# Minibinder design review: metallo-beta-lactamase domain-containing protein 1

The target is metallo-beta-lactamase domain-containing protein 1 from Planctomycetota.

Target sequence: MDYRIISIGTLSHHELWPVEATARTAHATTTLIRSSGHTILVDPALPKQVLVPRLAERAGIGPSEVTHVFLTNFRPAHRWGLPAFTDARWLISEMERETIGKHLVEQLKESQDRSTQDILKQEIALLNRCEAAPDRLADQVDLFPLPGYTQGTCGLLLSQMNSTALIAGDAVATEEHLNQGRVLRGALDVAQARESLAEVVEIADVVVPGHDNVLLNPTRRRI

Starting binder sequence: NDDGDIDRKMARRLAEVVAYQLDIDDDEFVDRLVDLIVEEAGDQGPNATRLAILVLKRELLKYLGTDNGFARVFVNSYFGPLL

Backbone model:
């Protein structure tokens, strides 16, 4: 099992940045995992026009060589490139699929204008294409629930001989959020999101944040 | 109105859905989008939906900045199918 960052994500803006910071184009960090004949792309966040060339440059593969996509949550900033991977199985946690699906249907029933309805129908169609992920995606690649930001936010635990890496999604949004012990603004359940952040800090030697570069866990010292 | 007019409630829902899609957490910007949609598109009848989408596209390009190459790709990819 090996993994590689394909694209380093960012938030649009957040409260931990300087007040004068210019807004950015939000997108999640994209990670490629290879294990046991599976090629798993986590959070294909950039549009295909950017992501596909970057995948070629970082990994030497095209979209048809990706066997699986895993979404850490169903927020659009994690999946702008998703339609480029039509040959892959699209995986999401069962909890995220169920809870977001109910929410989208409720929003569609409440919408009165055609544009909002068209947006929501497209989102439902994408979610319907997604399958509930198994507890183990491949050898050394296991689901790791990290609820709170959304009910079904779910990471991947990457087990190696001498280290544990965790793809944390928005349970750990950025380096600043990890270092300050802060949860991402807009978490549906702040208390639960704090518990998930604390669990990441306890378990992982290496953290892949939702919207930042890979981090070494500063608390991996014996006391 | 059944034939395409956009009132303030519909404008707010559309602006909020679009801001969510682009991961923009800025209530003042959403309020400005609502005001502009109502003003420029709200009573245009059958054209109101298309005009609202054009207002959103314009304002999002301004908000994200034109020197941000990813912003143009995101906005054009998102709004192209809606027009």
């Amino acid at each position: 099992m090996d993994y590689r960052i394909i694209s380093i994500g960012t938030l649009s803006h957040h409260e931990l940045w300087p007040v004068e910071a210019t807004a950015r184009t939000a997108h999640a960090t994209t990670t490629l995992i290879r294990s046991s004949g599976h090629t798993i792309l986590v959070d294909p966040a950039l549009p295909k026009q950017v992501l596909v060339p970057r995948l070629a440059e970082r990994a030497g593969i095209g979209p048809s060589e990706v066997t699986h996509v895993f979404l850490t949550n169903f927020r659009p900033a994690h999946r702008w490139g998703l339609p480029a991977f039509t040959d892959a199985r699209w995986l999401i946690s069962e909890m995220e699929r169920e809870t977001i699906g109910k929410h989208l249907v409720e929003q569609l029933k409440e919408s009165q204008d055609r544009s909002t309805q068209d947006i929501l129908k497209q989102e439902i169609a994408l979610l319907n294409r997604c399958e509930a992920a198994p507890d183990r995606l491949a050898d050394q690649v296991d689901l790791f629930p990290l609820p709170g930001y959304t009910q079904g936010t779910c990471g991947l635990l990457l087990s190696q001989m001498n280290s544990t890496a965790l793809i944390a999604g928005d349970a750990v949004a950025t380096e600043e959020h990890l270092n300050q012990g802060r949860v991402l603004r807009g978490a549906l359940d702040v208390a639960q999101a704090r518990e998930s952040l604390a669990e990441v800090v306890e378990i992982a030697d290496v953290v892949v944040p939702g919207h930042d570069n890979v981090l070494l866990n500063p608390t991996r010292r014996r006391i | 109105n059944d034939d395409g007019d956009i009132d303030r409630k519909m404008a707010r829902r559309l602006a909020e859905v679009v801001a969510y899609q682009l991961d923009i957490d800025d209530d003042e910007f959403v309020d400005r989008l609502v005001d502009l949609i109502v003003e420029e598109a709200g009573d245009q009848g059958p054209n109101a939906t298309r005009l609202a989408i054009l207002v959103l596209k314009r304002e999002l390009l301004k908000y994200l900045g034109t020197d941000n190459g990813f912003a143009r790709v995101f906005v054009n990819s998102y709004f192209g199918p809606l027009l």

All structures and outcomes here come from computation, not from experiment.

## Round 1: Met10

Replacing methionine 10 with arginine in binder helix 1 leaves the ranking about level, so the starting design remains the incumbent. Met10 rests against target Gln112 and Asp113, whereas arginine forms a salt bridge with Asp113. Binder Ser77 gains a hydrogen bond to target Gln49, but binder Arg13 loses its salt bridge to target Glu110, and binder Gln21 its hydrogen bond to target Glu123. Gains and losses may cancel.

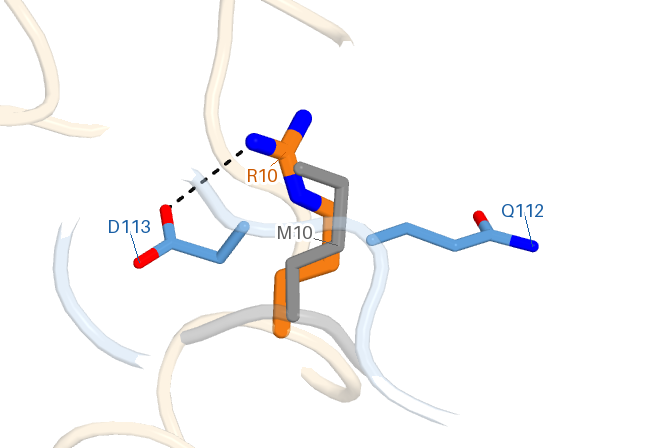
Methionine 10 (gray) to arginine (orange), with target Gln112 and Asp113 in blue. Only one of the repeated predictions is pictured each time, with dashes for its possible hydrogen bonds; a bond that most other predictions lack is treated as absent in the text.

## Round 2: Met10

Changing methionine 10 to threonine also ties with the incumbent and is not kept. The shorter side chain still meets target Asp113 but no longer reaches Gln112, suggesting that this contact matters little.

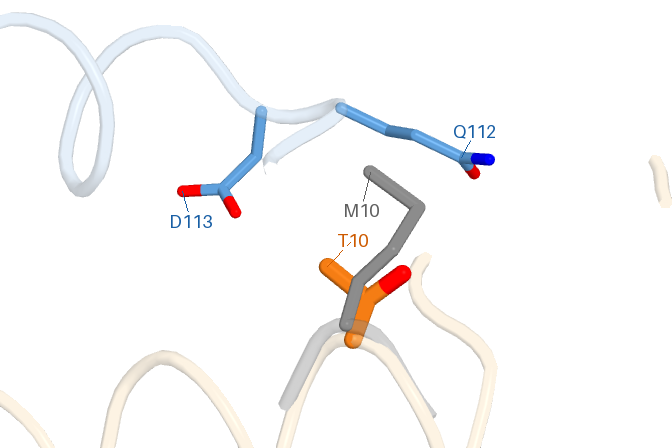
Methionine 10 to threonine, beside target Gln112 and Asp113.

## Round 3: Phe70

Predicted affinity is about the same with phenylalanine 70 to glutamate in helix 4, and the incumbent stays. The ring lies against target Thr25 and Val50, while glutamate only grazes Thr25, His27 and Leu46. Binder Ala71 also loses its backbone hydrogen bond to target Thr25. The contacts do not explain why these losses are tolerated.

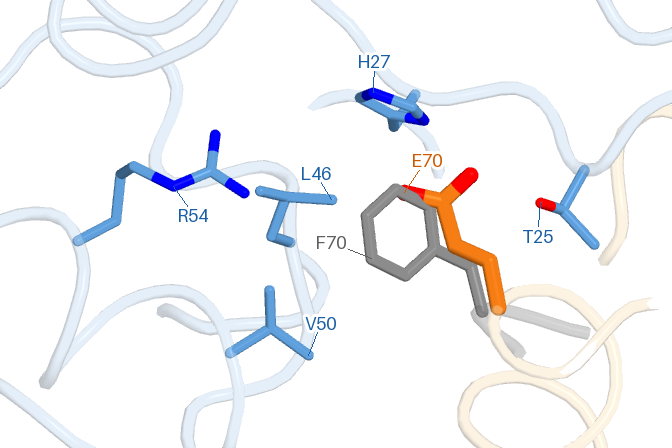
Phenylalanine 70 to glutamate, with target Thr25, His27, Leu46 and Val50.

## Round 4: Gln21

The replacement of glutamine 21 with arginine in helix 1 ranks far lower. Gln21 sits against target Pro76 and Ile119 and hydrogen-bonds to Glu123. The variant cannot be placed reliably on the target; a longer, charged side chain may suit those nonpolar neighbors poorly.

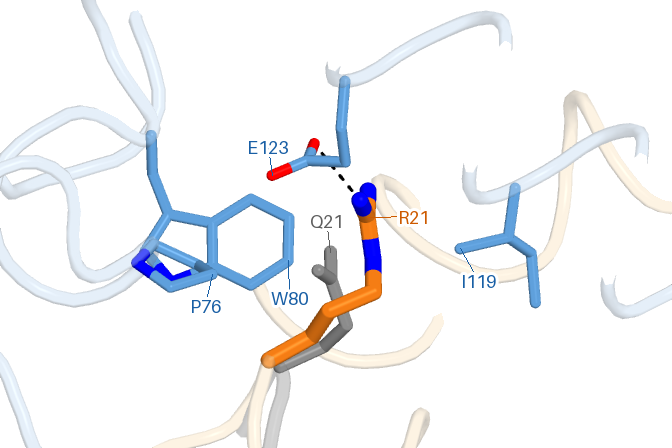
Glutamine 21 to arginine, among target Pro76, Trp80, Ile119 and Glu123.

## Round 5: Gln21

Glutamine 21 to tryptophan comes out behind in the prediction. Its binding geometry is uncertain too. Since arginine and tryptophan differ in chemistry but both exceed glutamine in size, space near target Pro76 and Ile119 is probably limited.

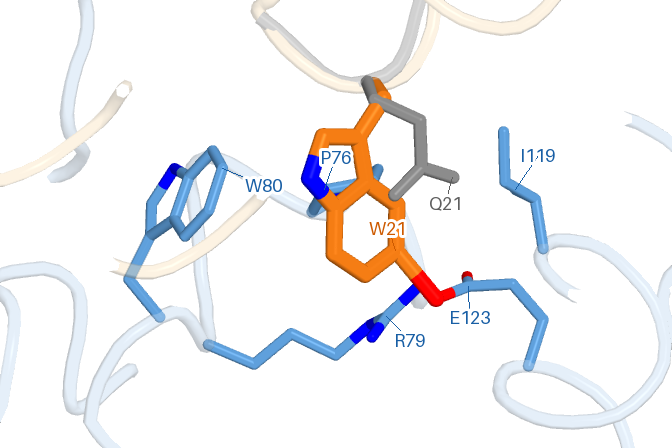
Glutamine 21 to tryptophan, with target Pro76, Arg79, Trp80, Ile119 and Glu123.

## Round 6: Tyr78

In helix 4, tyrosine 78 to valine ranks alongside the incumbent and is not adopted. Both side chains contact target Trp80. With valine, binder Gln21 and Ser77 also reach that ring while binder Leu22 loses it, so repacking may compensate for the smaller residue.

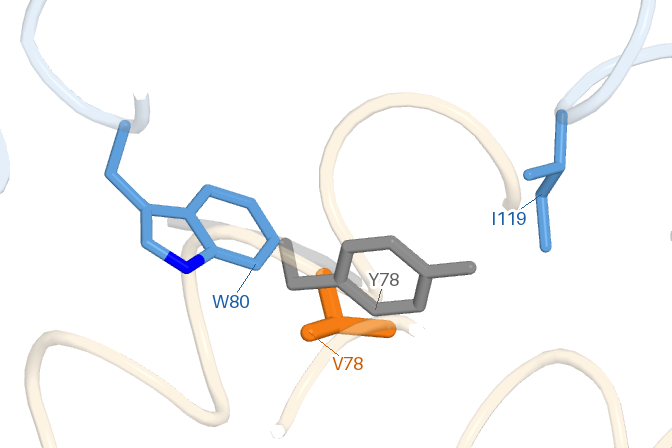
Tyrosine 78 to valine, near target Trp80 and Ile119.

## Round 7: Leu22

Predicted affinity is far lower with leucine 22 to lysine in helix 1. Leucine lies against target Trp80, and the variant yields no dependable arrangement. A likely cause is the cost of taking a charged group out of water at a hydrophobic contact.

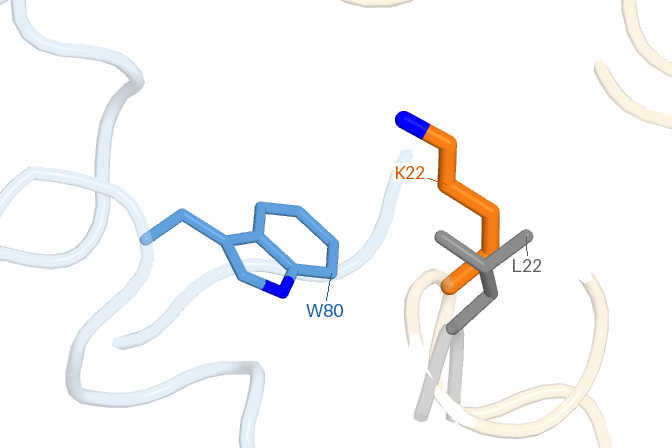
Leucine 22 to lysine, beside target Trp80.

## Round 8: Val18

Changing valine 18 to glycine ranks lower. Val18 only brushes target Ile119, and the variant's placement is unresolved, so contacts explain little. Glycine may destabilize helix 1 or leave a gap within the binder.

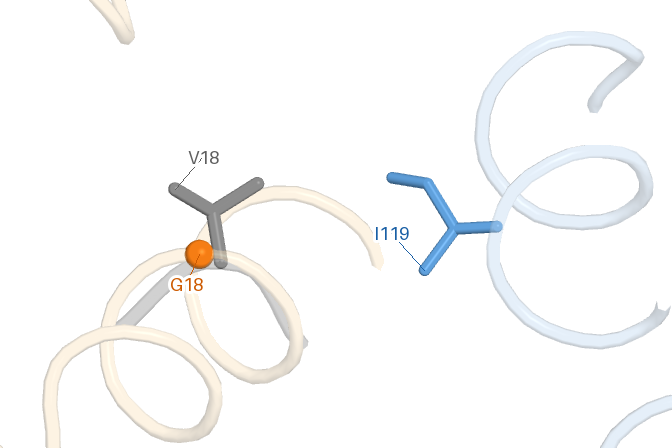
Valine 18 to glycine, near target Ile119.

## Round 9: Leu82

With leucine 82 to tryptophan in helix 4, the design falls behind in the prediction. Leucine nestles against target Ile119. The new complex is too uncertain to interpret, but the indole ring may be too bulky here.

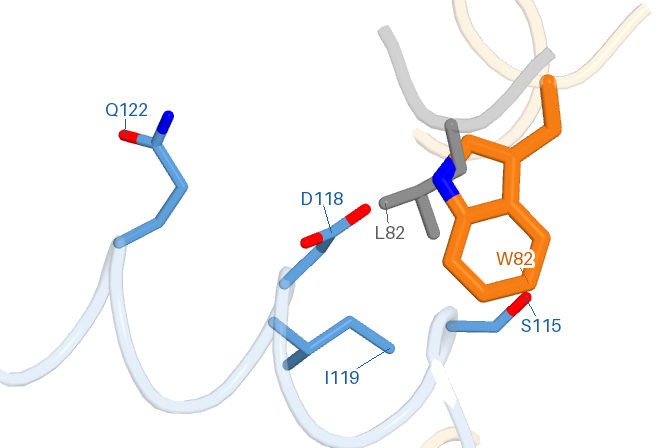
Leucine 82 to tryptophan, with target Ser115, Asp118, Ile119 and Gln122.

## Round 10: Phe74

Phenylalanine 74 to aspartate, also in helix 4, lowers predicted affinity. The ring spans target Thr25, Leu46, Pro47 and Trp80, a largely nonpolar patch. No trustworthy pose emerges for aspartate, which presumably leaves that space unfilled and adds a poorly solvated charge.

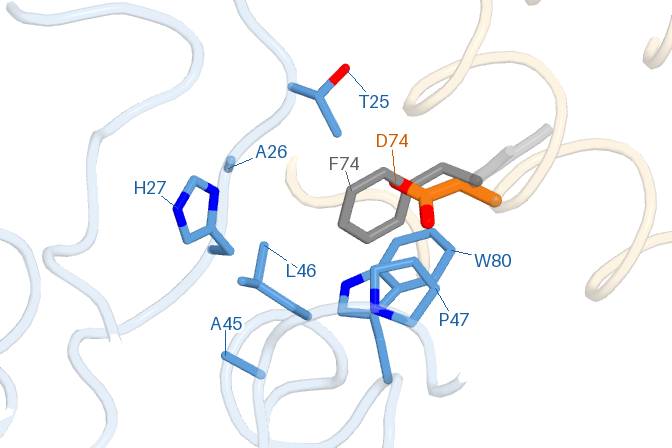
Phenylalanine 74 to aspartate, with target residues including Thr25, Leu46, Pro47 and Trp80.

## Round 11: Leu64

The ranking hardly moves for leucine 64 to methionine in helix 3, and the incumbent stands. Leucine skims target Ala23 and Arg24, and methionine skims Thr22 and Ala23, consistent with a conservative exchange at the interface rim.

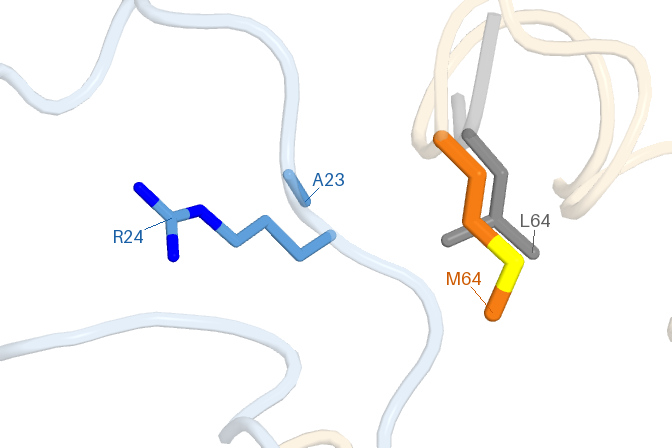
Leucine 64 to methionine, near target Ala23 and Arg24.

## Round 12: Leu14

Leucine 14 to asparagine comes out far behind in the prediction. Leu14, in helix 1, presses against target Ser115; the variant has no well-defined position on the target. Asparagine is polar and a poorer helix former, so it may disturb both this contact and the binder's fold.

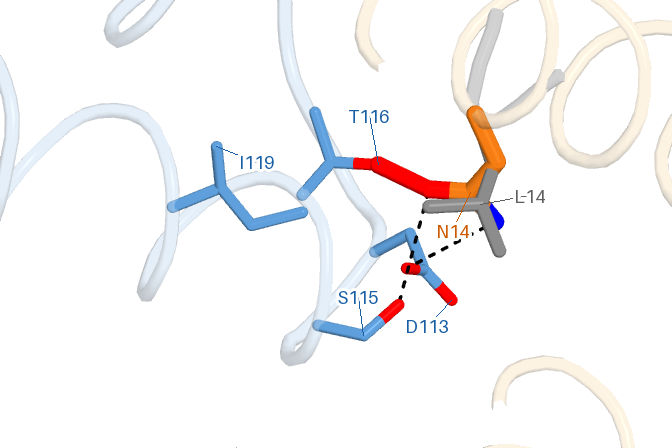
Leucine 14 to asparagine, with target Asp113, Ser115, Thr116 and Ile119.

## Round 13: Asp5

Aspartate 5 to asparagine leaves predicted affinity essentially unchanged, and the starting design is still the incumbent. Neither residue makes a lasting target contact from this loop, which probably explains why the charge is dispensable.

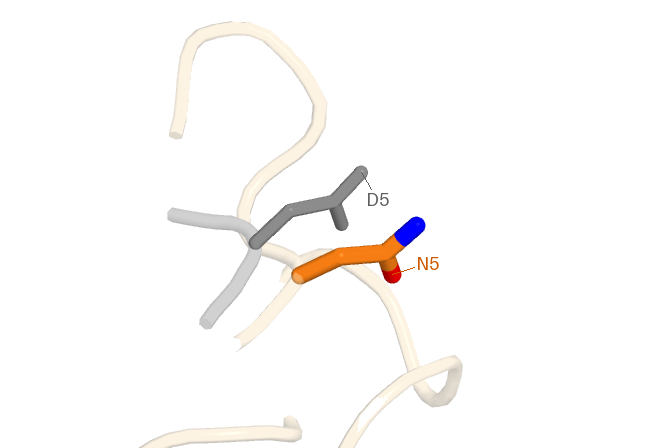
Aspartate 5 to asparagine, with no target residue near enough to draw.

## Round 14: Tyr78

Tyrosine 78 to phenylalanine ranks higher and becomes the incumbent. The ring keeps its contact with target Trp80 and now also meets Ile119, although binder Ala71 loses its backbone hydrogen bond to target Thr25. Removing the hydroxyl plausibly lets the ring settle between these hydrophobic residues. Valine, nonpolar but shorter, only tied, so reach seems to matter as well.

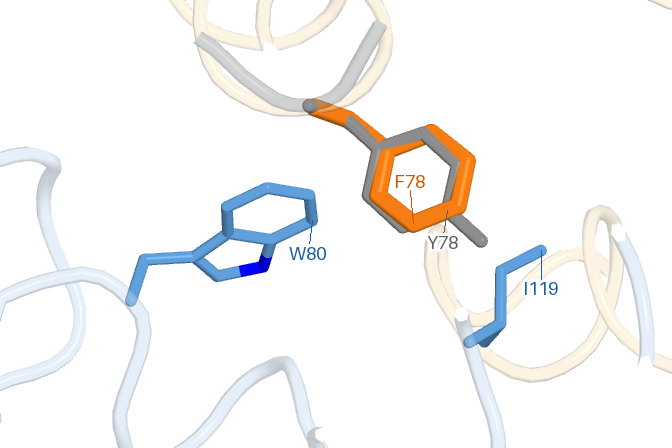
Tyrosine 78 to phenylalanine, with target Trp80 and Ile119.

## Round 15: Leu22

Added to the Phe78 design, leucine 22 to phenylalanine gives far higher predicted affinity and is carried forward. Like leucine, the ring contacts target Trp80, but it probably offers a broader, aromatic surface. This fits lysine's much lower ranking here. Binder Gln21 also comes against Trp80, giving up target Ile119 and its hydrogen bond to Glu123, while binder Phe70 loses contact with target Val50.

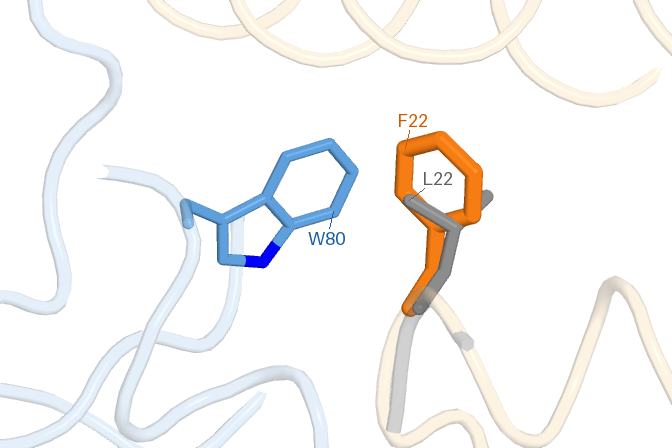
Leucine 22 to phenylalanine, beside target Trp80.

## Round 16: Thr49

In helix 3, threonine 49 to asparagine comes out ahead in the prediction and joins Phe22 and Phe78 in the incumbent. Threonine makes only glancing contact with target Ser115, whereas asparagine hydrogen-bonds to both its backbone and its side chain. The amide appears to reach polar partners that the shorter threonine misses.

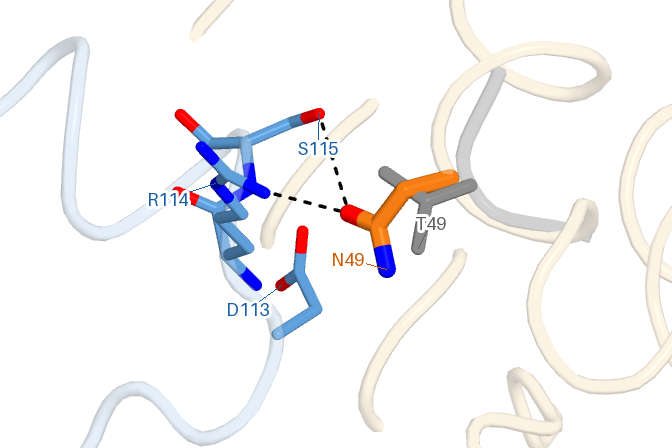
Threonine 49 to asparagine, with target Asp113, Arg114 and Ser115.

## Round 17: Asp2

Changing aspartate 2 to proline in the N-terminal loop ranks higher than the incumbent and is kept. Aspartate has no persistent target contact. Proline lies against target Asp113 and Arg114, and its backbone hydrogen-bonds to that of Arg114. It may stiffen the loop and relieve repulsion from Asp113. Elsewhere, binder Asp25 gains packing against target Arg185.

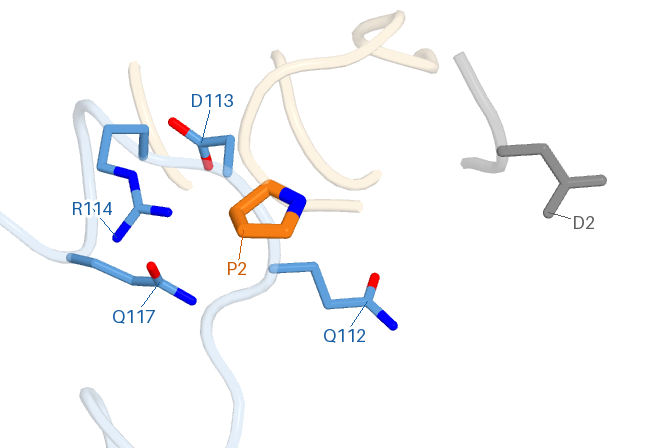
Aspartate 2 to proline, with the old binder overlaid on the new pose, near target Gln112, Asp113, Arg114 and Gln117.

## The resulting design

The best design combines Pro2, Phe22, Asn49 and Phe78. It ranks far higher than the start, and its interface is predicted with confidence.

Final binder sequence: NPDGDIDRKMARRLAEVVAYQFDIDDDEFVDRLVDLIVEEAGDQGPNANRLAILVLKRELLKYLGTDNGFARVFVNSFFGPLL

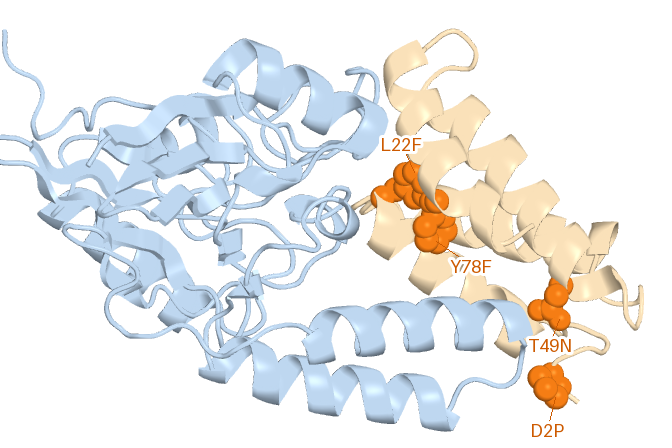
The whole final complex, with the target pale blue, the binder pale orange and side chains that differ from the start as orange spheres.

## What this target wants from a binder

The predictions favor a hydrophobic center around target Trp80 and Ile119. Phenylalanine is the best residue tried at binder positions 22, 74 and 78, all of which meet Trp80. Around them, the binder does best keeping Leu14, Val18, Leu82 and the moderately sized Gln21.

At target Asp113 to Ser115, the predictions favor hydrogen bonds to the backbone, made by an amide side chain at binder position 49 and by the main chain of a proline at position 2. Binder positions 5, 10, 64 and 70 tolerate the replacements tried, without gain.

The changes to avoid in the binder, according to the predictions, are lysine at 22 or aspartate at 74, which put charge into the hydrophobic center; bulkier side chains at 21 or 82; and trading the nonpolar helix residues at 14 and 18 for asparagine and glycine, respectively.